The target was a bacterial protein containing a DUF5082 domain. The site was a helical surface, rich in charged side chains with a few nonpolar ones among them, and the binder was a nanobody. All structures and binding outcomes described here were predicted by computation, and none came from an assay.

Target sequence: MQKKIAKLEQRIKDIKAELTQLGDMRPGSLSTQCRSWGGQYRQLSYTHRGKGHTEYVQDGVKQQVQQELRNYKKFRALTQEWIDTAIQLAKMKVDMQKAQNSKRR

Starting nanobody sequence: QVQLVESGGGLVQPGGSLRLSCVASGFDDDSYRRNWFRQAPGKEREFVAGVYILTGYAYYADSVKGRFTVSRDDAKNTVYLQMNSLKPEDTGVYYCKRDLFDGGGDLWGQGTQVTVSS

Co-folded model of the target and the binder:
Amino acid sequence: MQKKIAKLEQRIKDIKAELTQLGDMRPGSLSTQCRSWGGQYRQLSYTHRGKGHTEYVQDGVKQQVQQELRNYKKFRALTQEWIDTAIQLAKMKVDMQKAQNSKRR
Amino acid sequence: QVQLVESGGGLVQPGGSLRLSCVASGFDDDSYRRNWFRQAPGKEREFVAGVYILTGYAYYADSVKGRFTVSRDDAKNTVYLQMNSLKPEDTGVYYCKRDLFDGGGDLWGQGTQVTVSS
Repeated sequence: MQKKIAKLEQRIKDIKAELTQLGDMRPGSLSTQCRSWGGQYRQLSYTHRGKGHTEYVQDGVKQQVQQELRNYKKFRALTQEWIDTAIQLAKMKVDMQKAQNSKRR
Repeated sequence: QVQLVESGGGLVQPGGSLRLSCVASGFDDDSYRRNWFRQAPGKEREFVAGVYILTGYAYYADSVKGRFTVSRDDAKNTVYLQMNSLKPEDTGVYYCKRDLFDGGGDLWGQGTQVTVSS
């Protein structure tokens, strides 16, 4: 039980380290849209404070926007994994406290 | 629409191995975790193993730890379950489940039968 707790604590430390390495981020999805005459353009769609937004994305900044979107997805994944791990860690600490209390009897 | 399709099940002797695949069809950027569950006849589905899609961190039920391994191929949108040292108690229908970041409705595959028998 102590070894499992230490592993979870180390995973949280590793998550924190990964979070500090993230670059600029922005939420959303990038899509290619067709104009009525057949031309194409890229559109970024995102939600902020419950409101939907769309922006045109010029080819010159497409790569930067894609990297920012990837960074945001990783931020979401790392923070949710931290929450999952923290919940598991809290439950294990409670179980360890119960086991120690039983030994005092 | 995103769909999950399991494959790779079959009949195998105790001590044998099988590799299950879970392919996600369709474009789905909202996947958070991919989990494996199993269900023996007359029993509830039980968790087996899973993986965090973007980080690759895998986790396992105690009953399969050391015998089963989860891996992923992000290019194919596929998660694998390698099952080694199979026991009769591993028999059941194996289901793939996708969890979403926002905790939306469950997405389950149709299941693949695994039978471990002499």

Residues are numbered sequentially along each chain, not by an antibody scheme. In the starting model, the binder's Asp29 and Arg33 (CDR1) and Asp102 (CDR3) formed salt bridges with the target's Lys73, Asp84 and Arg76, respectively. Binder Tyr32 in CDR1, Tyr52, Leu54, Thr55 and Tyr57 in CDR2, and Phe101 in CDR3 supplied packing and hydrogen bonds, while the framework lay near target Lys4. Each mutant was made from, and compared with, the best design so far, called the incumbent.

## Mutant 1: D29N/Y32M/Y52R

D29N/Y32M/Y52R likely disfavored complex formation, and the starting design was kept. The mutant could not be placed reliably on the target. It lacked the charge that had paired with target Lys73 and both tyrosine hydroxyls that had hydrogen-bonded to target Asp84. Any of these losses could have contributed.

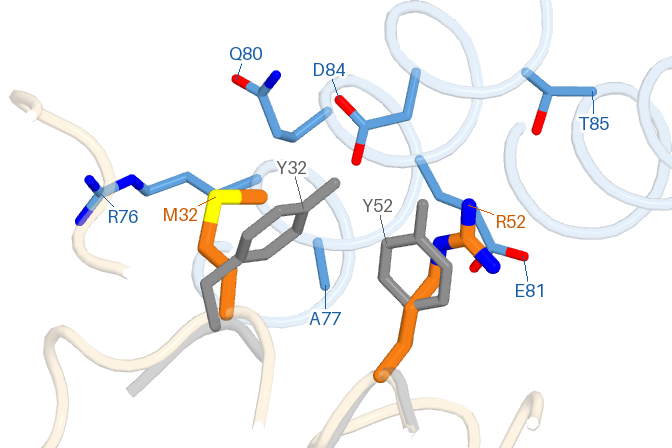
Y32M and Y52R laid onto the earlier pose near target Gln80, Glu81 and Asp84, with old side chains in gray, new ones in orange and target residues in blue. Throughout, dashed lines are the polar contacts of just the one model drawn; the description keeps to bonds found in a majority of the models.

## Mutant 2: D102F

With D102F, the predicted association with the target seemed to deteriorate, and the mutation was not kept. The CDR3 aspartate had formed a salt bridge with target Arg76, which phenylalanine cannot make. No dependable binding geometry emerged, suggesting that in this background the ring did not make up for the lost charge pair.

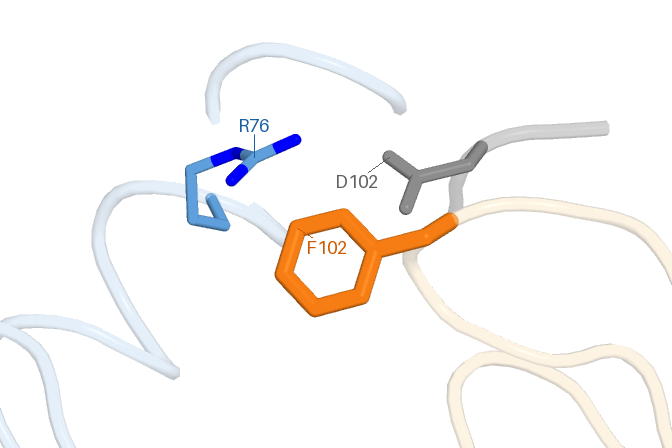
D102F beside target Arg76.

## Mutant 3: R33K/T55L/D102F

According to the prediction, the R33K/T55L/D102F variant bound the target far better than the incumbent, and it took over that role. In CDR2, Thr55 had touched target Leu78 and hydrogen-bonded to Glu81, whereas Leu55 reached across target Asp14, Ile15, Glu18 and Leu78. Leucine plausibly suited this patch by covering both its nonpolar residues and the carbon stems of its acidic ones.

The binder's Phe102 rested against target Arg76, and its Lys33 only grazed Asp84, where arginine had formed a salt bridge. Binder Tyr32 gained contact with target Ala77 but lost its hydrogen bonds to the target backbone, and binder Leu54 shifted from Lys73 toward Lys74 and Leu78. Because D102F alone had been unfavorable, the gain evidently required R33K, T55L or both.

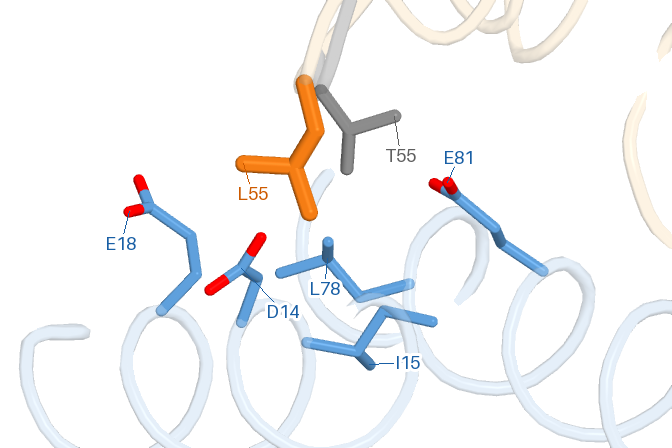
T55L near target Asp14, Ile15, Glu18, Leu78 and Glu81, with the old binder laid onto the new pose.

## Mutant 4: F101A

F101A likely favored complex formation, and this mutant became the incumbent. In CDR3, Phe101 had contacted target Lys73, Arg76 and Ala77, while the smaller Ala101 met Arg76 and Gln80. The neighboring binder residue, Phe102, gained contacts with target Thr79 and Ile83. Removing one ring may have let the other settle more fully onto the helix.

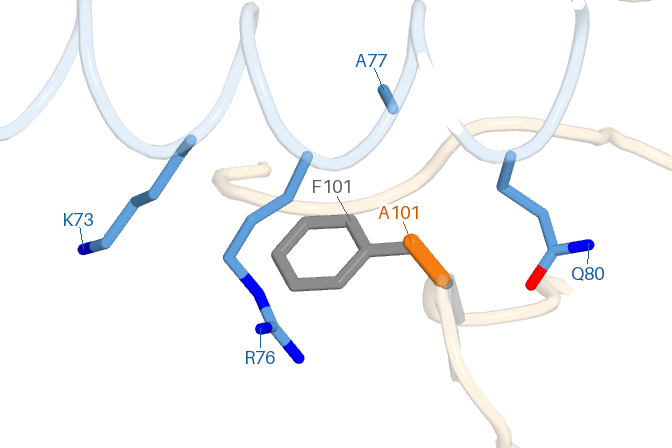
F101A among target Lys73, Arg76, Ala77 and Gln80.

## Mutant 5: Y57D

With Y57D, the modelled association seemed to deteriorate sharply, so Tyr57 was retained. This CDR2 tyrosine had lain against target Arg11 and Asp14 and hydrogen-bonded to the latter. Aspartate kept only the Arg11 contact, and the binder also lost the contacts of Leu55 with Asp14 and of Phe102 with Thr79. A short, negative side chain was probably a poor match so close to an acidic target residue.

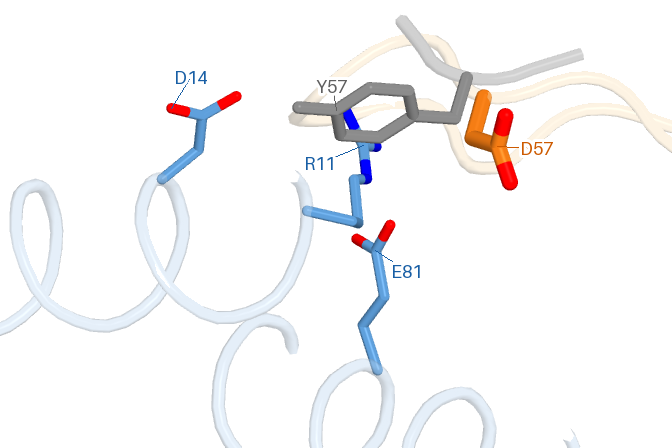
Y57D near target Arg11, Asp14 and Glu81.

## Mutant 6: Y32K

The Y32K variant was predicted to bind far worse than the incumbent and was discarded. The CDR1 tyrosine had covered target Ala77 and Gln80, and with lysine no credible complex was obtained. Although the target had acidic residues nearby, a flexible, charged chain apparently could not stand in for the broad ring.

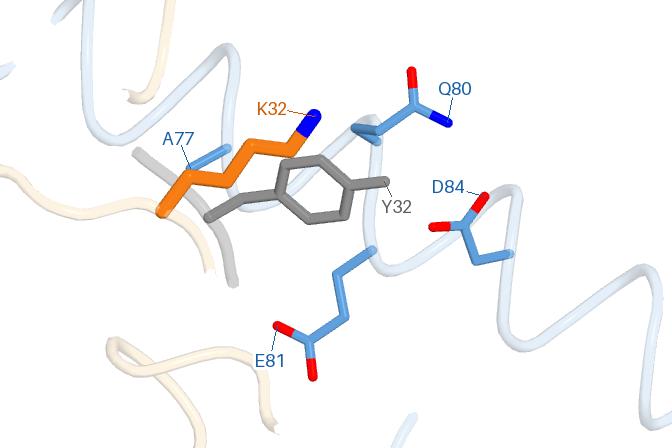
Y32K near target Ala77, Gln80, Glu81 and Asp84.

## Mutant 7: Y32P/L55S/F102I

Y32P/L55S/F102I likely disfavored complex formation strongly, and the incumbent stood. The mutant's position on the target was uncertain. It lacked the rings that had covered target Ala77 and Ile83, and a small polar serine replaced the leucine over target Ile15 and Leu78. Packing was probably reduced in all three loops, but their separate effects were unresolved.

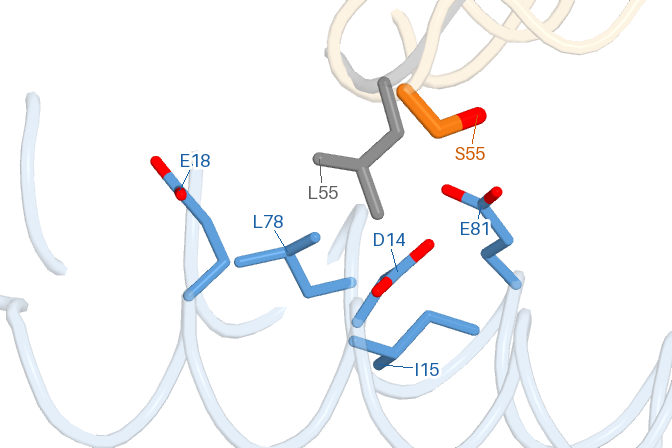
L55S laid onto the earlier pose near target Asp14, Ile15, Glu18, Leu78 and Glu81.

## Mutant 8: D30I/K33R/F102Y

With D30I/K33R/F102Y, the computed association seemed to deteriorate, and none of the mutations was kept. In CDR1, Asp30 had touched target Lys73, but Ile30 made no consistent contact. Binder Lys33, which formed a salt bridge with target Asp84 in the incumbent, gave way to an arginine that only brushed it. Binder Tyr102 preserved most of the phenylalanine's contacts and hydrogen-bonded to target Thr79. The CDR1 losses may have outweighed that bond, although no mutation was isolated.

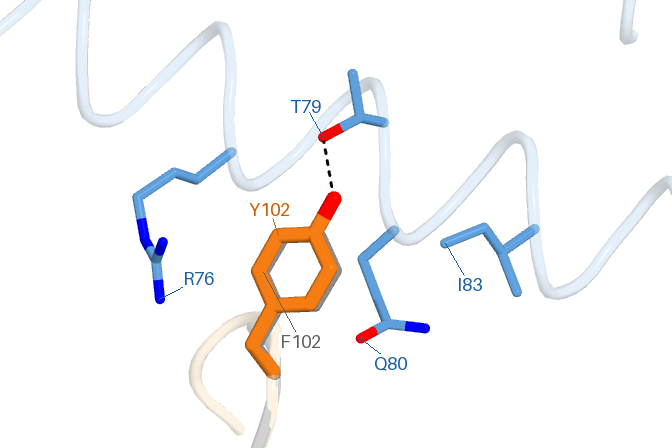
F102Y against target Arg76, Thr79, Gln80 and Ile83.

## Mutant 9: D29S/L55T/F102P

According to the prediction, the D29S/L55T/F102P variant bound far worse than the incumbent, which was retained. No reliable complex was found. Serine removed a negative charge beside target Lys73, and threonine offered less reach toward target Ile15. Proline removed the ring spanning target Arg76 to Ile83 and may also have distorted CDR3, whose backbone had hydrogen-bonded to target Gln80.

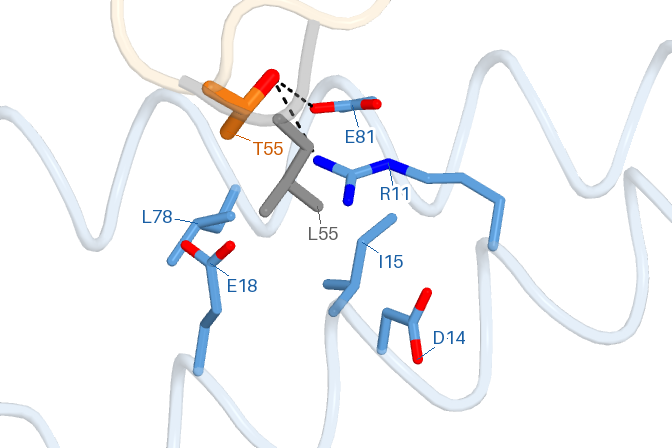
L55T near target Asp14, Ile15, Glu18 and Leu78.

## Mutant 10: D29G/Y52L/L55F

D29G/Y52L/L55F likely disfavored complex formation by a wide margin and was set aside. Its binding geometry was unresolved. Glycine removed the side chain that had met target Lys73, and leucine could not reproduce the hydrogen bond from binder Tyr52 to target Asp84. Phenylalanine kept position 55 nonpolar but may have been too bulky for the space by target Ile15 and Leu78.

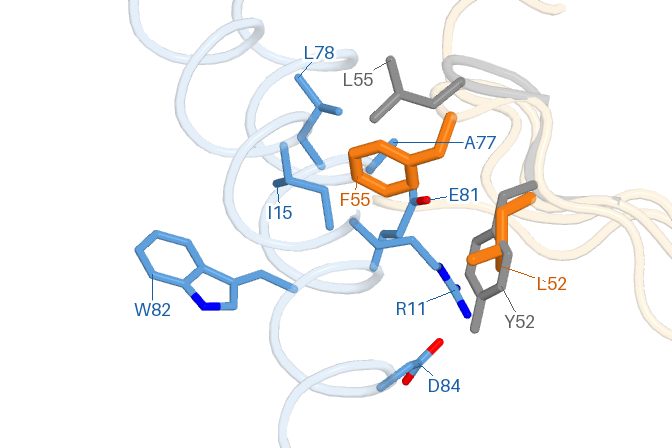
L55F and Y52L laid onto the earlier pose near target Ile15, Leu78, Glu81 and Asp84.

## Mutant 11: L54Q

With L54Q, the predicted association seemed to deteriorate, so Leu54 stayed. This CDR2 leucine had nestled against target Lys74 and Leu78. Glutamine contacted Ala77 and Leu78 instead, and binder Ala101 lost touch with target Gln80. A polar amide was probably less suited than leucine to a surface formed by a leucine and the carbon chain of a lysine.

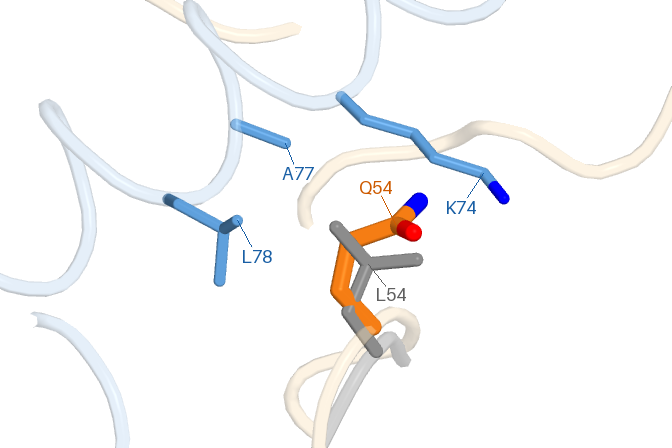
L54Q near target Lys74, Ala77 and Leu78.

## Mutant 12: Y52S/Y57S/F102D

The Y52S/Y57S/F102D variant was computed to bind far worse than the incumbent and was not pursued. It could not be positioned with any certainty. The serines were probably too short to replace the tyrosine hydrogen bonds to target Asp84 and Asp14. Restoring binder Asp102, the original partner of target Arg76, did not rescue a design that had lost three aromatic rings.

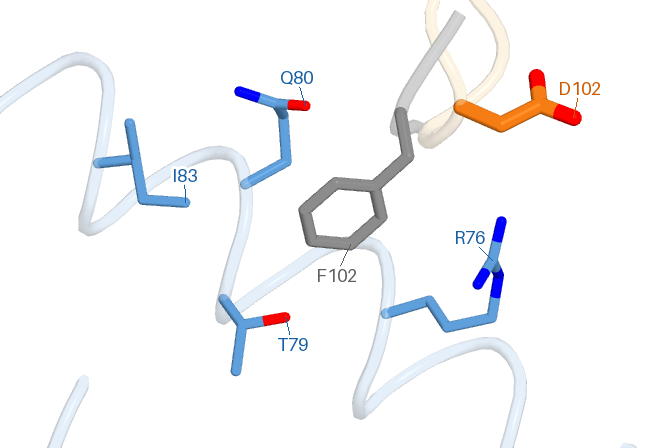
F102D laid onto the earlier pose near target Arg76, Thr79, Gln80 and Ile83.

## Mutant 13: F27Y/S31K/L55P

F27Y/S31K/L55P likely hindered complex formation severely, leaving the incumbent in place. No trustworthy complex was obtained. In CDR1, Phe27 had made no lasting target contact and Ser31 had only skimmed target Ala77. Loss of the well-packed binder Leu55 was therefore a plausible cause, though a long, charged lysine at position 31 could also have interfered.

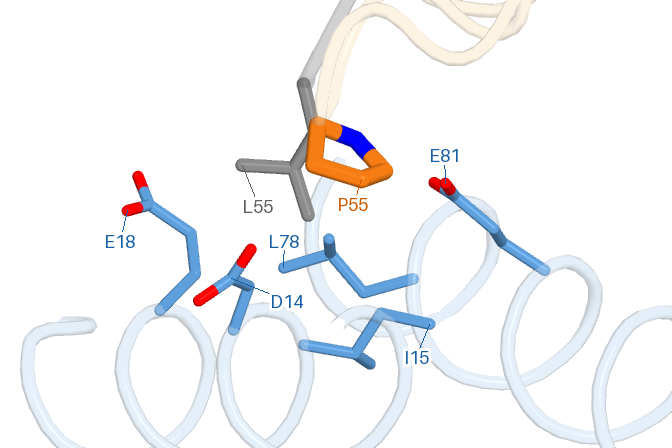
L55P laid onto the earlier pose near target Asp14, Ile15, Glu18, Leu78 and Glu81.

## Mutant 14: L55N/A101K/F102W

With L55N/A101K/F102W, the modelled association seemed to deteriorate greatly, and the mutant was dropped. Its placement was unreliable. Asparagine put a polar group at the position facing target Ile15 and Leu78, lysine brought a positive charge toward target Arg76, and tryptophan enlarged a ring that was already in close contact. Each was a possible liability.

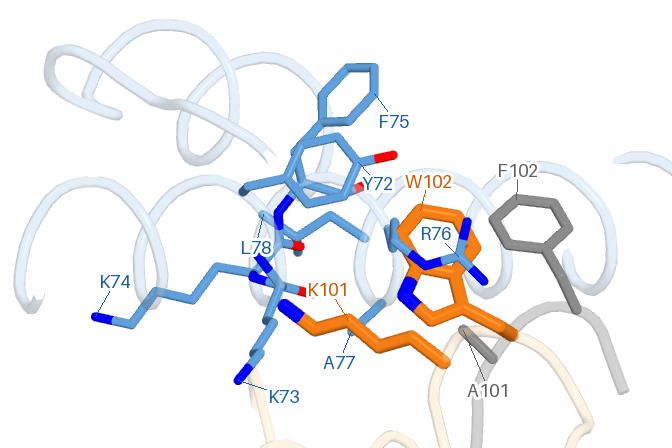
F102W and A101K laid onto the earlier pose near target Lys73, Arg76 and Ala77.

## Mutant 15: S31T/Y52G/A101P

According to the prediction, the S31T/Y52G/A101P variant bound far worse than the incumbent, and it was rejected. No convincing binding arrangement emerged. Threonine was a modest change at a peripheral position, but glycine removed the side chain that had engaged target Glu81 and Asp84. Proline may additionally have constrained CDR3 beside target Arg76 and Gln80.

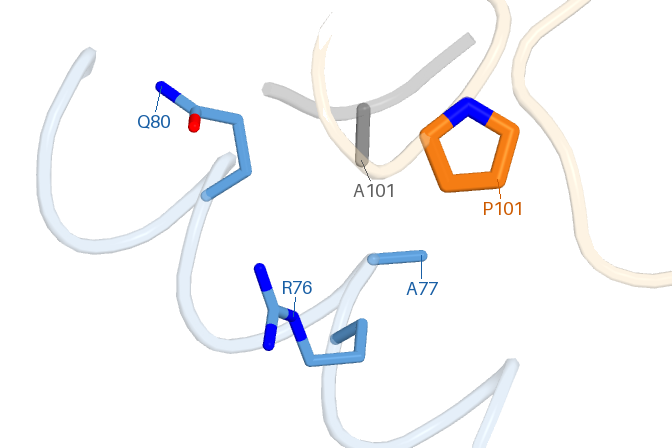
A101P near target Arg76, Ala77 and Gln80.

## Mutant 16: Y32M

Y32M likely disfavored complex formation, and Tyr32 was kept. Methionine contacted the same target residues, Ala77 and Gln80, although binder Ala101 lost its contact with Gln80. The contacts explained little of the decline. Taken with Y32K, the result suggested that a rigid ring served this position better than a flexible chain.

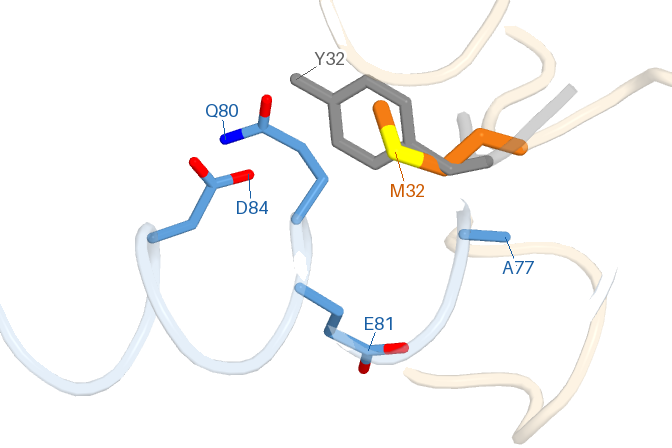
Y32M near target Ala77, Gln80, Glu81 and Asp84.

## Final design and target preferences

The best design was mutant 4, which carried R33K/T55L/F101A/D102F. It had a confidently modelled interface and was predicted to bind far better than the starting nanobody.

Final nanobody sequence: QVQLVESGGGLVQPGGSLRLSCVASGFDDDSYKRNWFRQAPGKEREFVAGVYILLGYAYYADSVKGRFTVSRDDAKNTVYLQMNSLKPEDTGVYYCKRDLAFGGGDLWGQGTQVTVSS

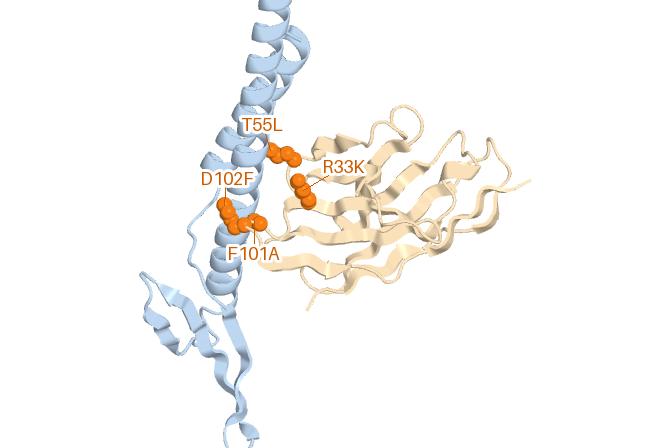
The whole final complex, with the target in pale blue, the binder in pale orange and the side chains that differ from the start as orange spheres.

The predictions favored nonpolar coverage of the target's helices, flanked by polar contacts. In CDR2, they favored leucines at binder positions 54 and 55, over target Lys74, Leu78 and Ile15, and tyrosines at 52 and 57, hydrogen-bonding to target Asp84 and Asp14. In CDR3, they favored a small alanine at 101 beside a phenylalanine at 102 that spanned target Arg76, Thr79, Gln80 and Ile83, although that phenylalanine was unfavorable when introduced alone. In CDR1, the preferred design had Tyr32 over target Ala77 and Gln80, Lys33 paired with target Asp84, and Asp29 and Asp30 beside target Lys73.

Single mutations argued against lysine or methionine at binder position 32, glutamine at 54, aspartate at 57 and a bulky ring at 101. Every mutant that replaced Tyr52, Leu55 or Phe102 was also predicted to bind worse, but each carried other changes, so the case for preserving those residues was less direct.